Scientist: How does a protein grip a site that mixes exposed carboxylates, polar amides and a few aromatic rings, when water already suits most of those groups? That is the problem for a nanobody against this Toprim domain-containing protein from Aneurinibacillus.

The target sequence, possibly a single domain, is MIVNKVIIVEGKTDKKRLEKIIAEPVEIICTHGTLSSKKLEDIYHQAGDADIYIFVDEDSSGRKLRSQLRNEFPNAYHLYTRRSYTEIARTPYEYLAKILWDAHIEINKTVIL

The starting nanobody is QVQLQESGGGLVQAGGSLRLSCAASGRTSYIRGMGWFRQAPGKEREFVATITWSRGTIYYTDSVKGRFTISRDNAKNTVYLQMNSLKPDDTAVYYCAAQPYGPRRVTDPNYFNYWGQGTQVTVSS

This is the structural model for those sequences.
Amino acid sequence: MIVNKVIIVEGKTDKKRLEKIIAEPVEIICTHGTLSSKKLEDIYHQAGDADIYIFVDEDSSGRKLRSQLRNEFPNAYHLYTRRSYTEIARTPYEYLAKILWDAHIEINKTVIL
Amino acid sequence: QVQLQESGGGLVQAGGSLRLSCAASGRTSYIRGMGWFRQAPGKEREFVATITWSRGTIYYTDSVKGRFTISRDNAKNTVYLQMNSLKPDDTAVYYCAAQPYGPRRVTDPNYFNYWGQGTQVTVSS
Repeated sequence: MIVNKVIIVEGKTDKKRLEKIIAEPVEIICTHGTLSSKKLEDIYHQAGDADIYIFVDEDSSGRKLRSQLRNEFPNAYHLYTRRSYTEIARTPYEYLAKILWDAHIEINKTVIL
Repeated sequence: QVQLQESGGGLVQAGGSLRLSCAASGRTSYIRGMGWFRQAPGKEREFVATITWSRGTIYYTDSVKGRFTISRDNAKNTVYLQMNSLKPDDTAVYYCAAQPYGPRRVTDPNYFNYWGQGTQVTVSS
């Protein structure tokens, strides 16, 4: 399947939560913390011609990772959860859906009330 | 971290042809797309032709369709612009540009982060 959108997240929990909401083909890639040169090359190959979205947590480690990803993917879209939620894992599905919808990513409306 | 070197510009009579080349060096694994923009005196830089690196999708501005052909050699990290049936309105500085990974905005110069020095193309009437 050819995908036109890639979302980079920190971990599998983040990926699973977003997968329940998204209603179009999107590749979700987990960094699992830190970016090695090999991980970056893997992301380049997986992304191909797709648009890149960076969606990481709003804690100190997430902000550091976002800064590294911004340096590597200067044209990427950046998605943010609210600082009060801090983590994607703690963000209500309704709010995650709004973030994705505002970024023009199709959502499964049956997940939100 | 990506350097671009253009070549092939010059003076040519209307109806003539030129072939531009742009070689990329440095951290070329960051390149998602490459292409050509041009700027005539007193005008904004405009999209001419681009090609994506993974699928090889090609885009042209309307005024050059059928006359210009973009191609690439991924082994050499080089793109070419074959310009045929040149018109005085094609007179401009032609810039090679490269797009890193990110949003697919292949006609927007603001989404190209690496630029060559430009090569002058002058088409006499």

Colleague: The structures and outcomes here are all model predictions, so experiments could show different effects on binding. Numbering runs sequentially along each chain, with no antibody scheme. Every substitution is in the nanobody, and each mutant is compared with the reference, the best design so far.

Scientist: What does Y111L do in CDR3?

Colleague: It ranks lower than the start, which stays the reference. Y111 rests against target N75 and hydrogen-bonds to it through the backbone. Leucine could keep that bond in principle, but the mutant has no reliable pose to explain the drop.

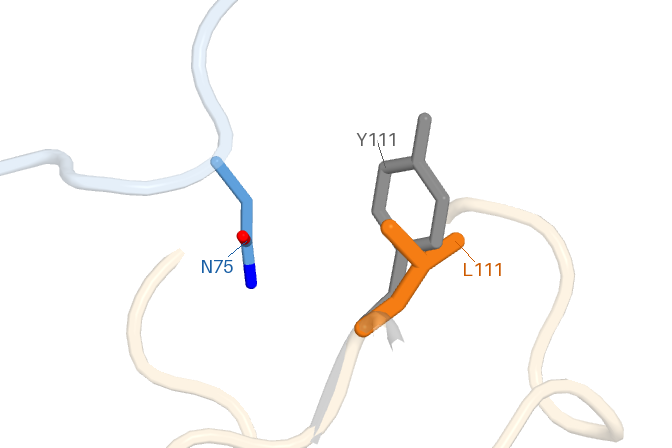
Y111L beside target N75, with the old side chain gray, the new one orange and target residues blue. Here and below, any dashes link polar atoms that lie close in one sampled model; the description keeps to bonds found in a majority of the models.

Scientist: And Y30R, in CDR1?

Colleague: The modelled interface improves, making this the new reference. The tyrosine only grazes target Y44 and E72. Arginine lies against Y44 and hydrogen-bonds to the backbone of target N71 and E72, probably because its long chain can deliver donors to those carbonyls. Elsewhere, binder G102 gains a backbone-to-backbone hydrogen bond with target I52.

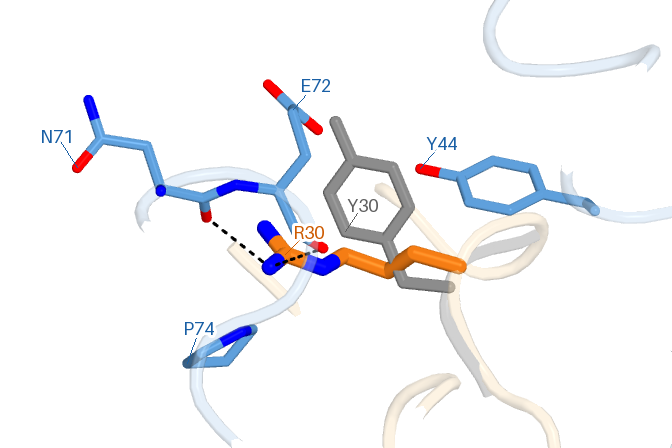
Y30R with target Y44, N71, E72 and P74.

Scientist: With R30 in place, what about T52E+G102R+R105K?

Colleague: That ranks far lower, and its placement is uncertain. In the reference, T52 in CDR2 hydrogen-bonds to target D49, G102 pairs with the target backbone, and R105 hardly reaches target Y77. Charge repulsion at 52 or crowding at 102 is plausible, but the effects can't be separated here.

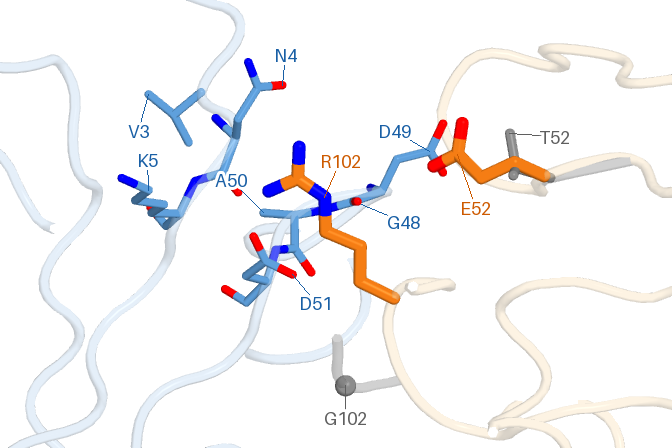
G102R and T52E laid onto the reference pose, near target G48, D49, A50 and D51.

Scientist: How does T52N+S54E+R105D fare?

Colleague: The modelled interface deteriorates sharply, leaving no dependable pose. Binder T52 and S54 both hydrogen-bond to target D49 in the reference. Adding two acids and removing an arginine may suit this acidic patch poorly, though no single substitution can be blamed.

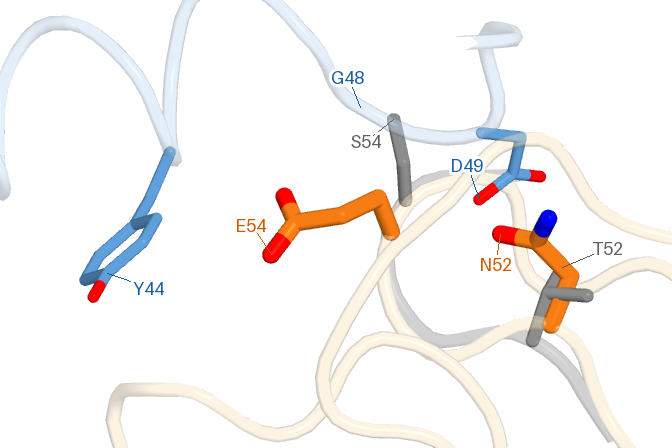
S54E and T52N laid onto the reference pose, near target Y44, G48 and D49.

Scientist: What happens with R55S+P103S+Y111L?

Colleague: It ranks far higher and becomes the reference. In CDR2, R55 contacts target N4 and D49, whereas serine simply hydrogen-bonds to D49. In CDR3, S103 gives up proline's packing on target N75 and Y77, while L111 keeps both of tyrosine's contacts with N75. Binder R32 gains a salt bridge to D49, S54 gains a hydrogen bond to it, and T52 loses one.

Small hydroxyl side chains may fit well around that carboxylate, but the credit belongs to the combination. Y111L alone ranks lower in the starting design, so its effect may depend on its company.

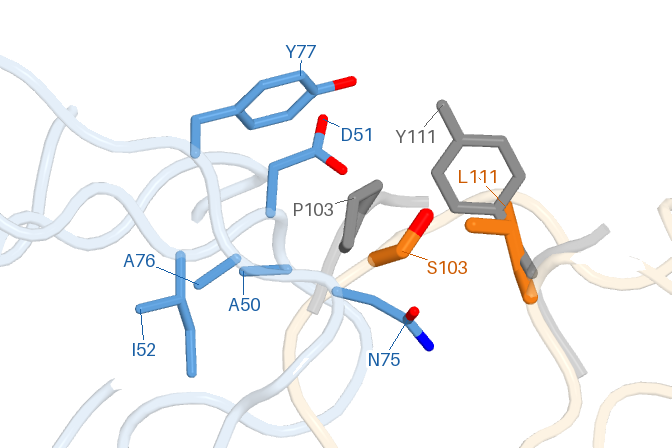
P103S and Y111L with target D51, I52, N75 and Y77.

Scientist: On that background, what does R30V do?

Colleague: The mutant ranks lower. Valine only brushes target Y44, losing arginine's packing on Y44 and E72 and its hydrogen bonds to the target backbone. Since tyrosine also makes little contact here, the position seems to need both reach and flexible hydrogen-bond donors.

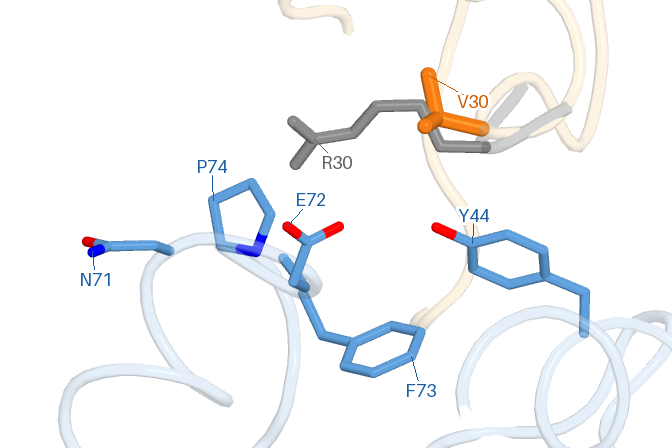
R30V with target Y44, N71, E72 and F73.

Scientist: And T52N by itself?

Colleague: Here the modelled interface deteriorates markedly. Threonine packs against target D49, and asparagine hydrogen-bonds to it instead, while binder R30 loses its bond to the backbone of target E72. Those small changes don't explain so large a drop, but they show that a new hydrogen bond need not mean a better design.

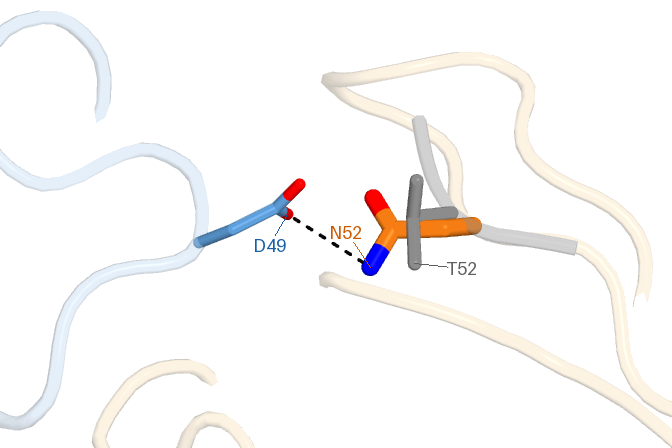
T52N beside target D49.

Scientist: What about S29T+Y101D+L111E?

Colleague: It ranks much lower, with no trustworthy pose. In the reference, S29 in CDR1 hydrogen-bonds to target E41, Y101 in CDR3 covers target Y44, G48 and F73, and L111 meets target N75. Burying carboxylates in place of the ring and the leucine would probably be costly, though neither is isolated here.

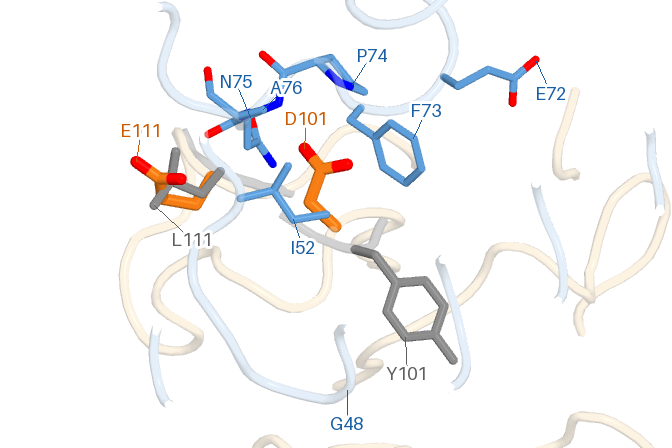
Y101D and L111E laid onto the reference pose, near target G48, I52, F73 and N75.

Scientist: How does R32G+S54K+P109E compare?

Colleague: The modelled interface deteriorates. Glycine removes R32's salt bridge to target D49. K54 reaches further than serine, adding packing on target Y44 and a hydrogen bond to its backbone, while position 109 makes no lasting contact either way. CDR1 also loses the salt bridge from R27 to target E72 and hydrogen bonds from S29 and R30. Its loosened hold may outweigh the lysine's gains.

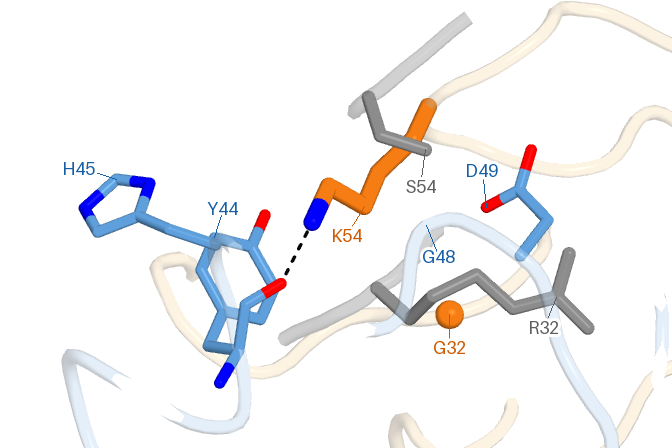
S54K and R32G with target Y44, H45, G48 and D49.

Scientist: What does Y101V do?

Colleague: It ranks below the reference. Valine still touches target Y44 and F73 but no longer G48. Target D49 also loses its salt bridge with binder R32 and a hydrogen bond with S54, though it gains one with T52. A small hydrophobic group seems to fill this patch less well than the ring.

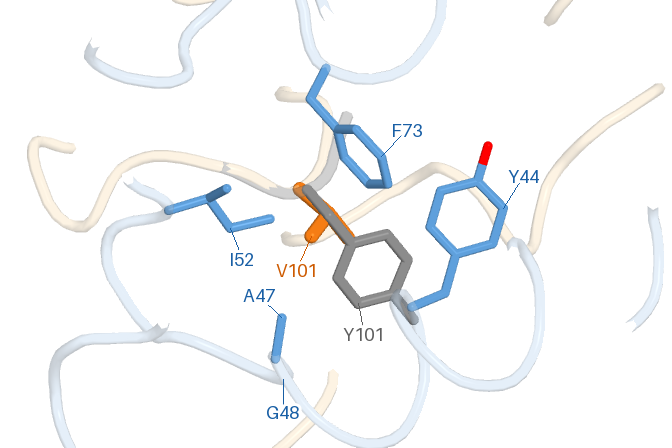
Y101V with target Y44, G48, I52 and F73.

Scientist: And I31L+S54K+Y101V?

Colleague: That ranks far below the reference. Position 31 has no persistent contact with either side chain. K54 hydrogen-bonds to the backbone of target H45 but loses serine's packing on G48, and V101 keeps only target Y44. The same CDR1 contacts from R27, S29 and R30 disappear as in the earlier S54K mutant, which casts suspicion on the lysine without isolating it.

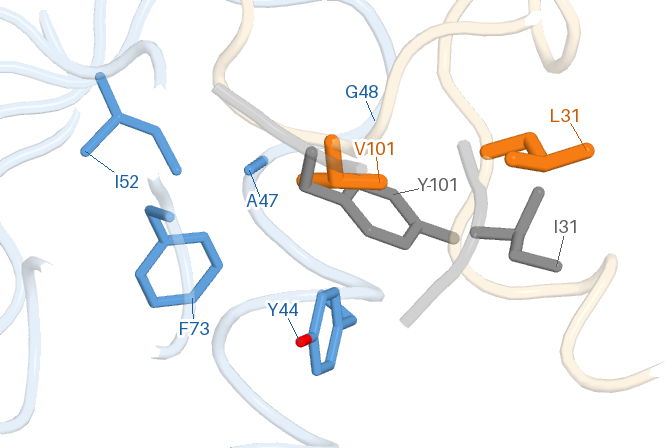
Y101V and I31L, with target Y44, G48, I52 and F73 drawn.

Scientist: How about Y101Q?

Colleague: The modelled interface deteriorates. Glutamine trades tyrosine's packing on target G48 for I52, keeps Y44 and F73, and hydrogen-bonds to the backbone of Y44 and G48. However, binder S29 loses target E41, and R30 loses Y44 and N71, despite gaining a salt bridge to E72. The aromatic ring may support neighbouring contacts in a way that the amide cannot.

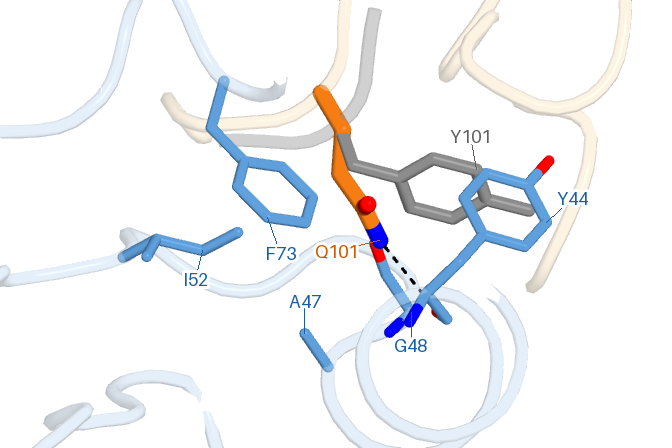
Y101Q with target Y44, G48, I52 and F73.

Scientist: What about G102R alone?

Colleague: It ranks far lower and has no convincing pose. Glycine brings the CDR3 backbone close enough to hydrogen-bond with the backbone of target I52, in a strand. There may be no room for a large side chain, or the loop may need a bend that favors glycine. This substitution alone could account for the drop with T52E+G102R+R105K.

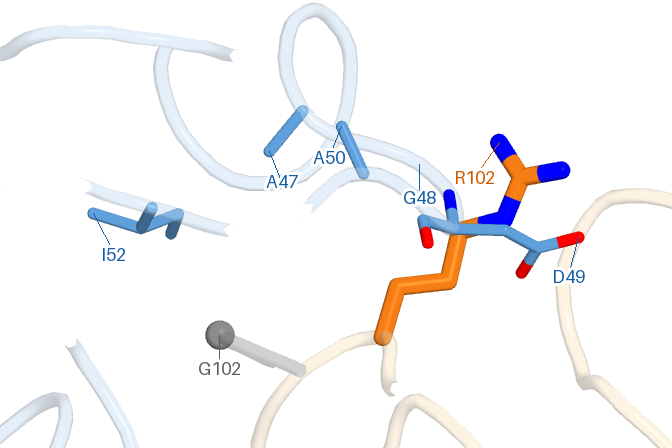
G102R laid onto the reference pose, near target G48, D49, A50 and I52.

Scientist: What is the result of R32L+S55N+R104T?

Colleague: The modelled interface deteriorates greatly, and the pose is unresolved. In the reference, R32 and S55 engage target D49, while R104 in CDR3 lies along target N4, A50 and D51, with hydrogen bonds to N4 and D51. Removing two positive charges from beside these aspartates is a likely cause, although their shares are unknown.

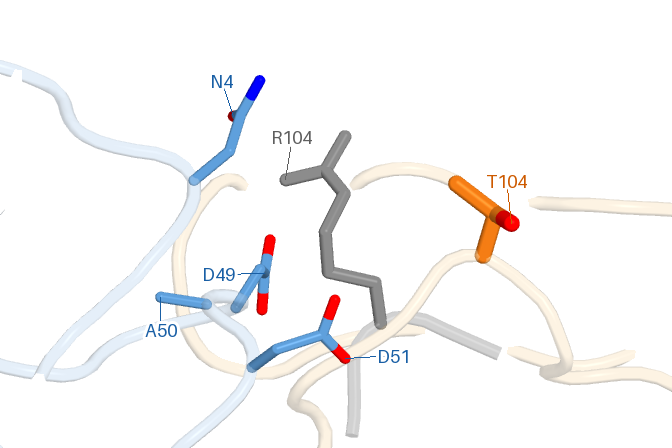
R104T laid onto the reference pose, near target N4, D49, A50 and D51.

Scientist: And P100W, in CDR3?

Colleague: This mutant ranks much lower. Tryptophan packs against target P74 just as proline does; binder S29 loses its hydrogen bond to target E41, and T52 gains one to D49. The contacts say little about why the drop is so large. Proline's rigidity may help to shape the loop.

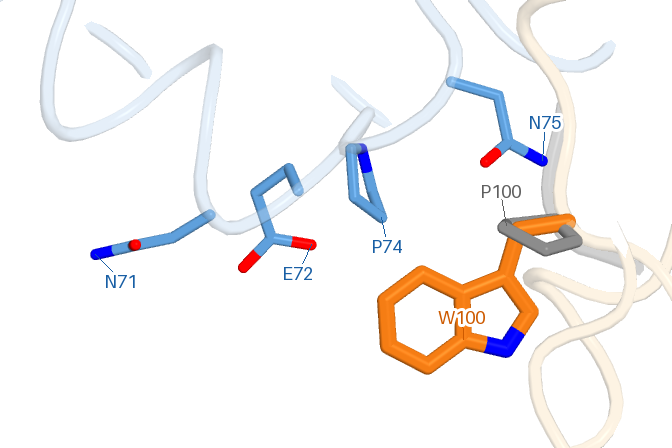
P100W with target N71, E72, P74 and N75.

Scientist: How does T52A+S103R+L111I do?

Colleague: The modelled interface deteriorates substantially. R103 turns serine's glancing contacts into packing on target N75 and Y77 and a hydrogen bond to the N75 backbone. But A52 nearly loses target D49, I111 keeps only its backbone bond to N75, and S29 lets go of target E41. The lost packing may matter more than the arginine's additions.

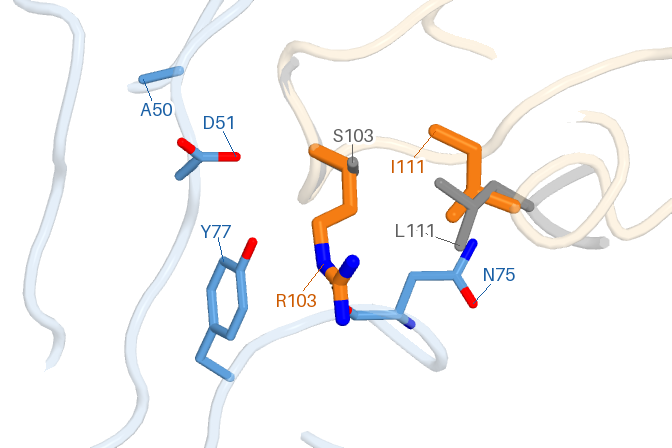
S103R and L111I with target A50, D51, N75 and Y77.

Scientist: What of S55D+P100L+G102R?

Colleague: It ranks far lower, without a credible pose. It puts an acid where serine bonds to target D49, replaces the proline against target P74, and crowds the backbone pairing with target I52. G102R is already very damaging alone, so this says little about the other two.

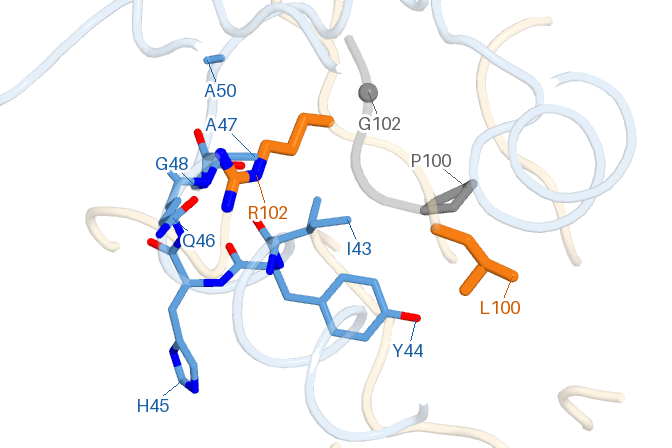
G102R and P100L laid onto the reference pose, near target Y44, A47, G48 and A50.

Scientist: And S29E+S54E+S55P?

Colleague: The modelled interface deteriorates severely, and no placement is reliable. All three serines hydrogen-bond to target carboxylates in the reference, S29 to E41 and the others to D49. Glutamate would be expected to repel those groups, and proline has no donor to offer.

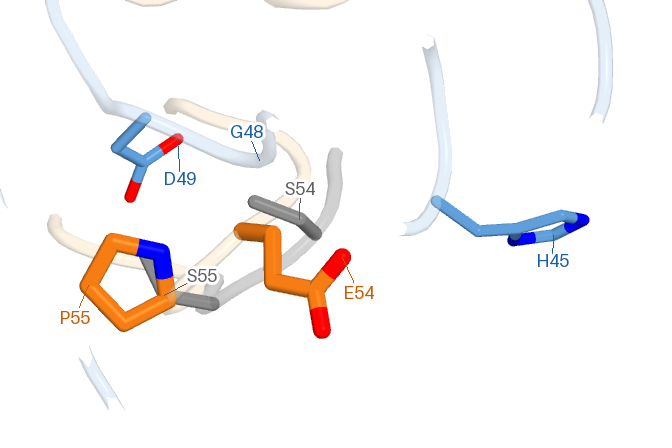
S54E and S55P laid onto the reference pose, near target H45, G48 and D49.

Scientist: What about R30Y+Y101N+L111G?

Colleague: It ranks well below the reference, a large drop with no settled pose. It removes the arginine that reaches target N71 and E72, the ring over target Y44 and F73, and the leucine against target N75. Losses at the first two positions would fit the single mutants.

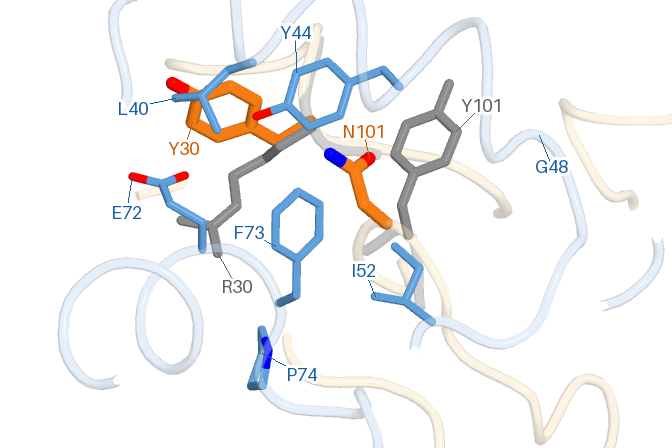
Y101N and R30Y laid onto the reference pose, near target Y44, G48, E72 and F73.

Scientist: So which design is best overall?

Colleague: The one carrying Y30R+R55S+P103S+Y111L. It ranks far higher than the start, and its predicted interface is confident.

Its sequence is QVQLQESGGGLVQAGGSLRLSCAASGRTSRIRGMGWFRQAPGKEREFVATITWSSGTIYYTDSVKGRFTISRDNAKNTVYLQMNSLKPDDTAVYYCAAQPYGSRRVTDPNLFNYWGQGTQVTVSS

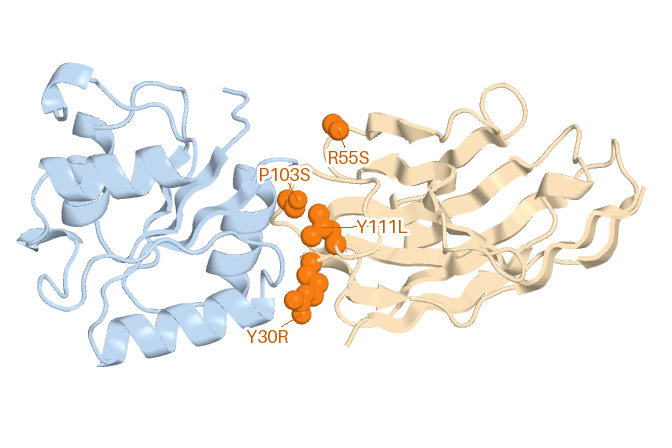
The final complex, with the target pale blue, the binder pale orange and side chains that differ from the start as orange spheres.

Scientist: What does this target want from a binder?

Colleague: The predictions favor positive charges and small hydrogen-bond donors around its acids. Binder R32, S54 and S55 surround target D49, with T52 packed alongside, and R104 lies along target N4 and D51. In CDR1, R27 pairs with target E72, S29 with E41, and R30 reaches the backbone of N71 and E72. In CDR3, they favor proline at 100 against target P74, tyrosine at 101 over Y44, G48 and F73, and glycine at 102 for backbone pairing with I52. Binder L111 and N113 hold target N75.

Single substitutions support R30, T52, P100, Y101 and G102, while the other preferences rest on combinations or contacts alone. The predictions argue against acids facing the target's carboxylates, bulk at 100 or 102, smaller side chains at 30 or 101, and new hydrogen bonds gained at the expense of existing contacts.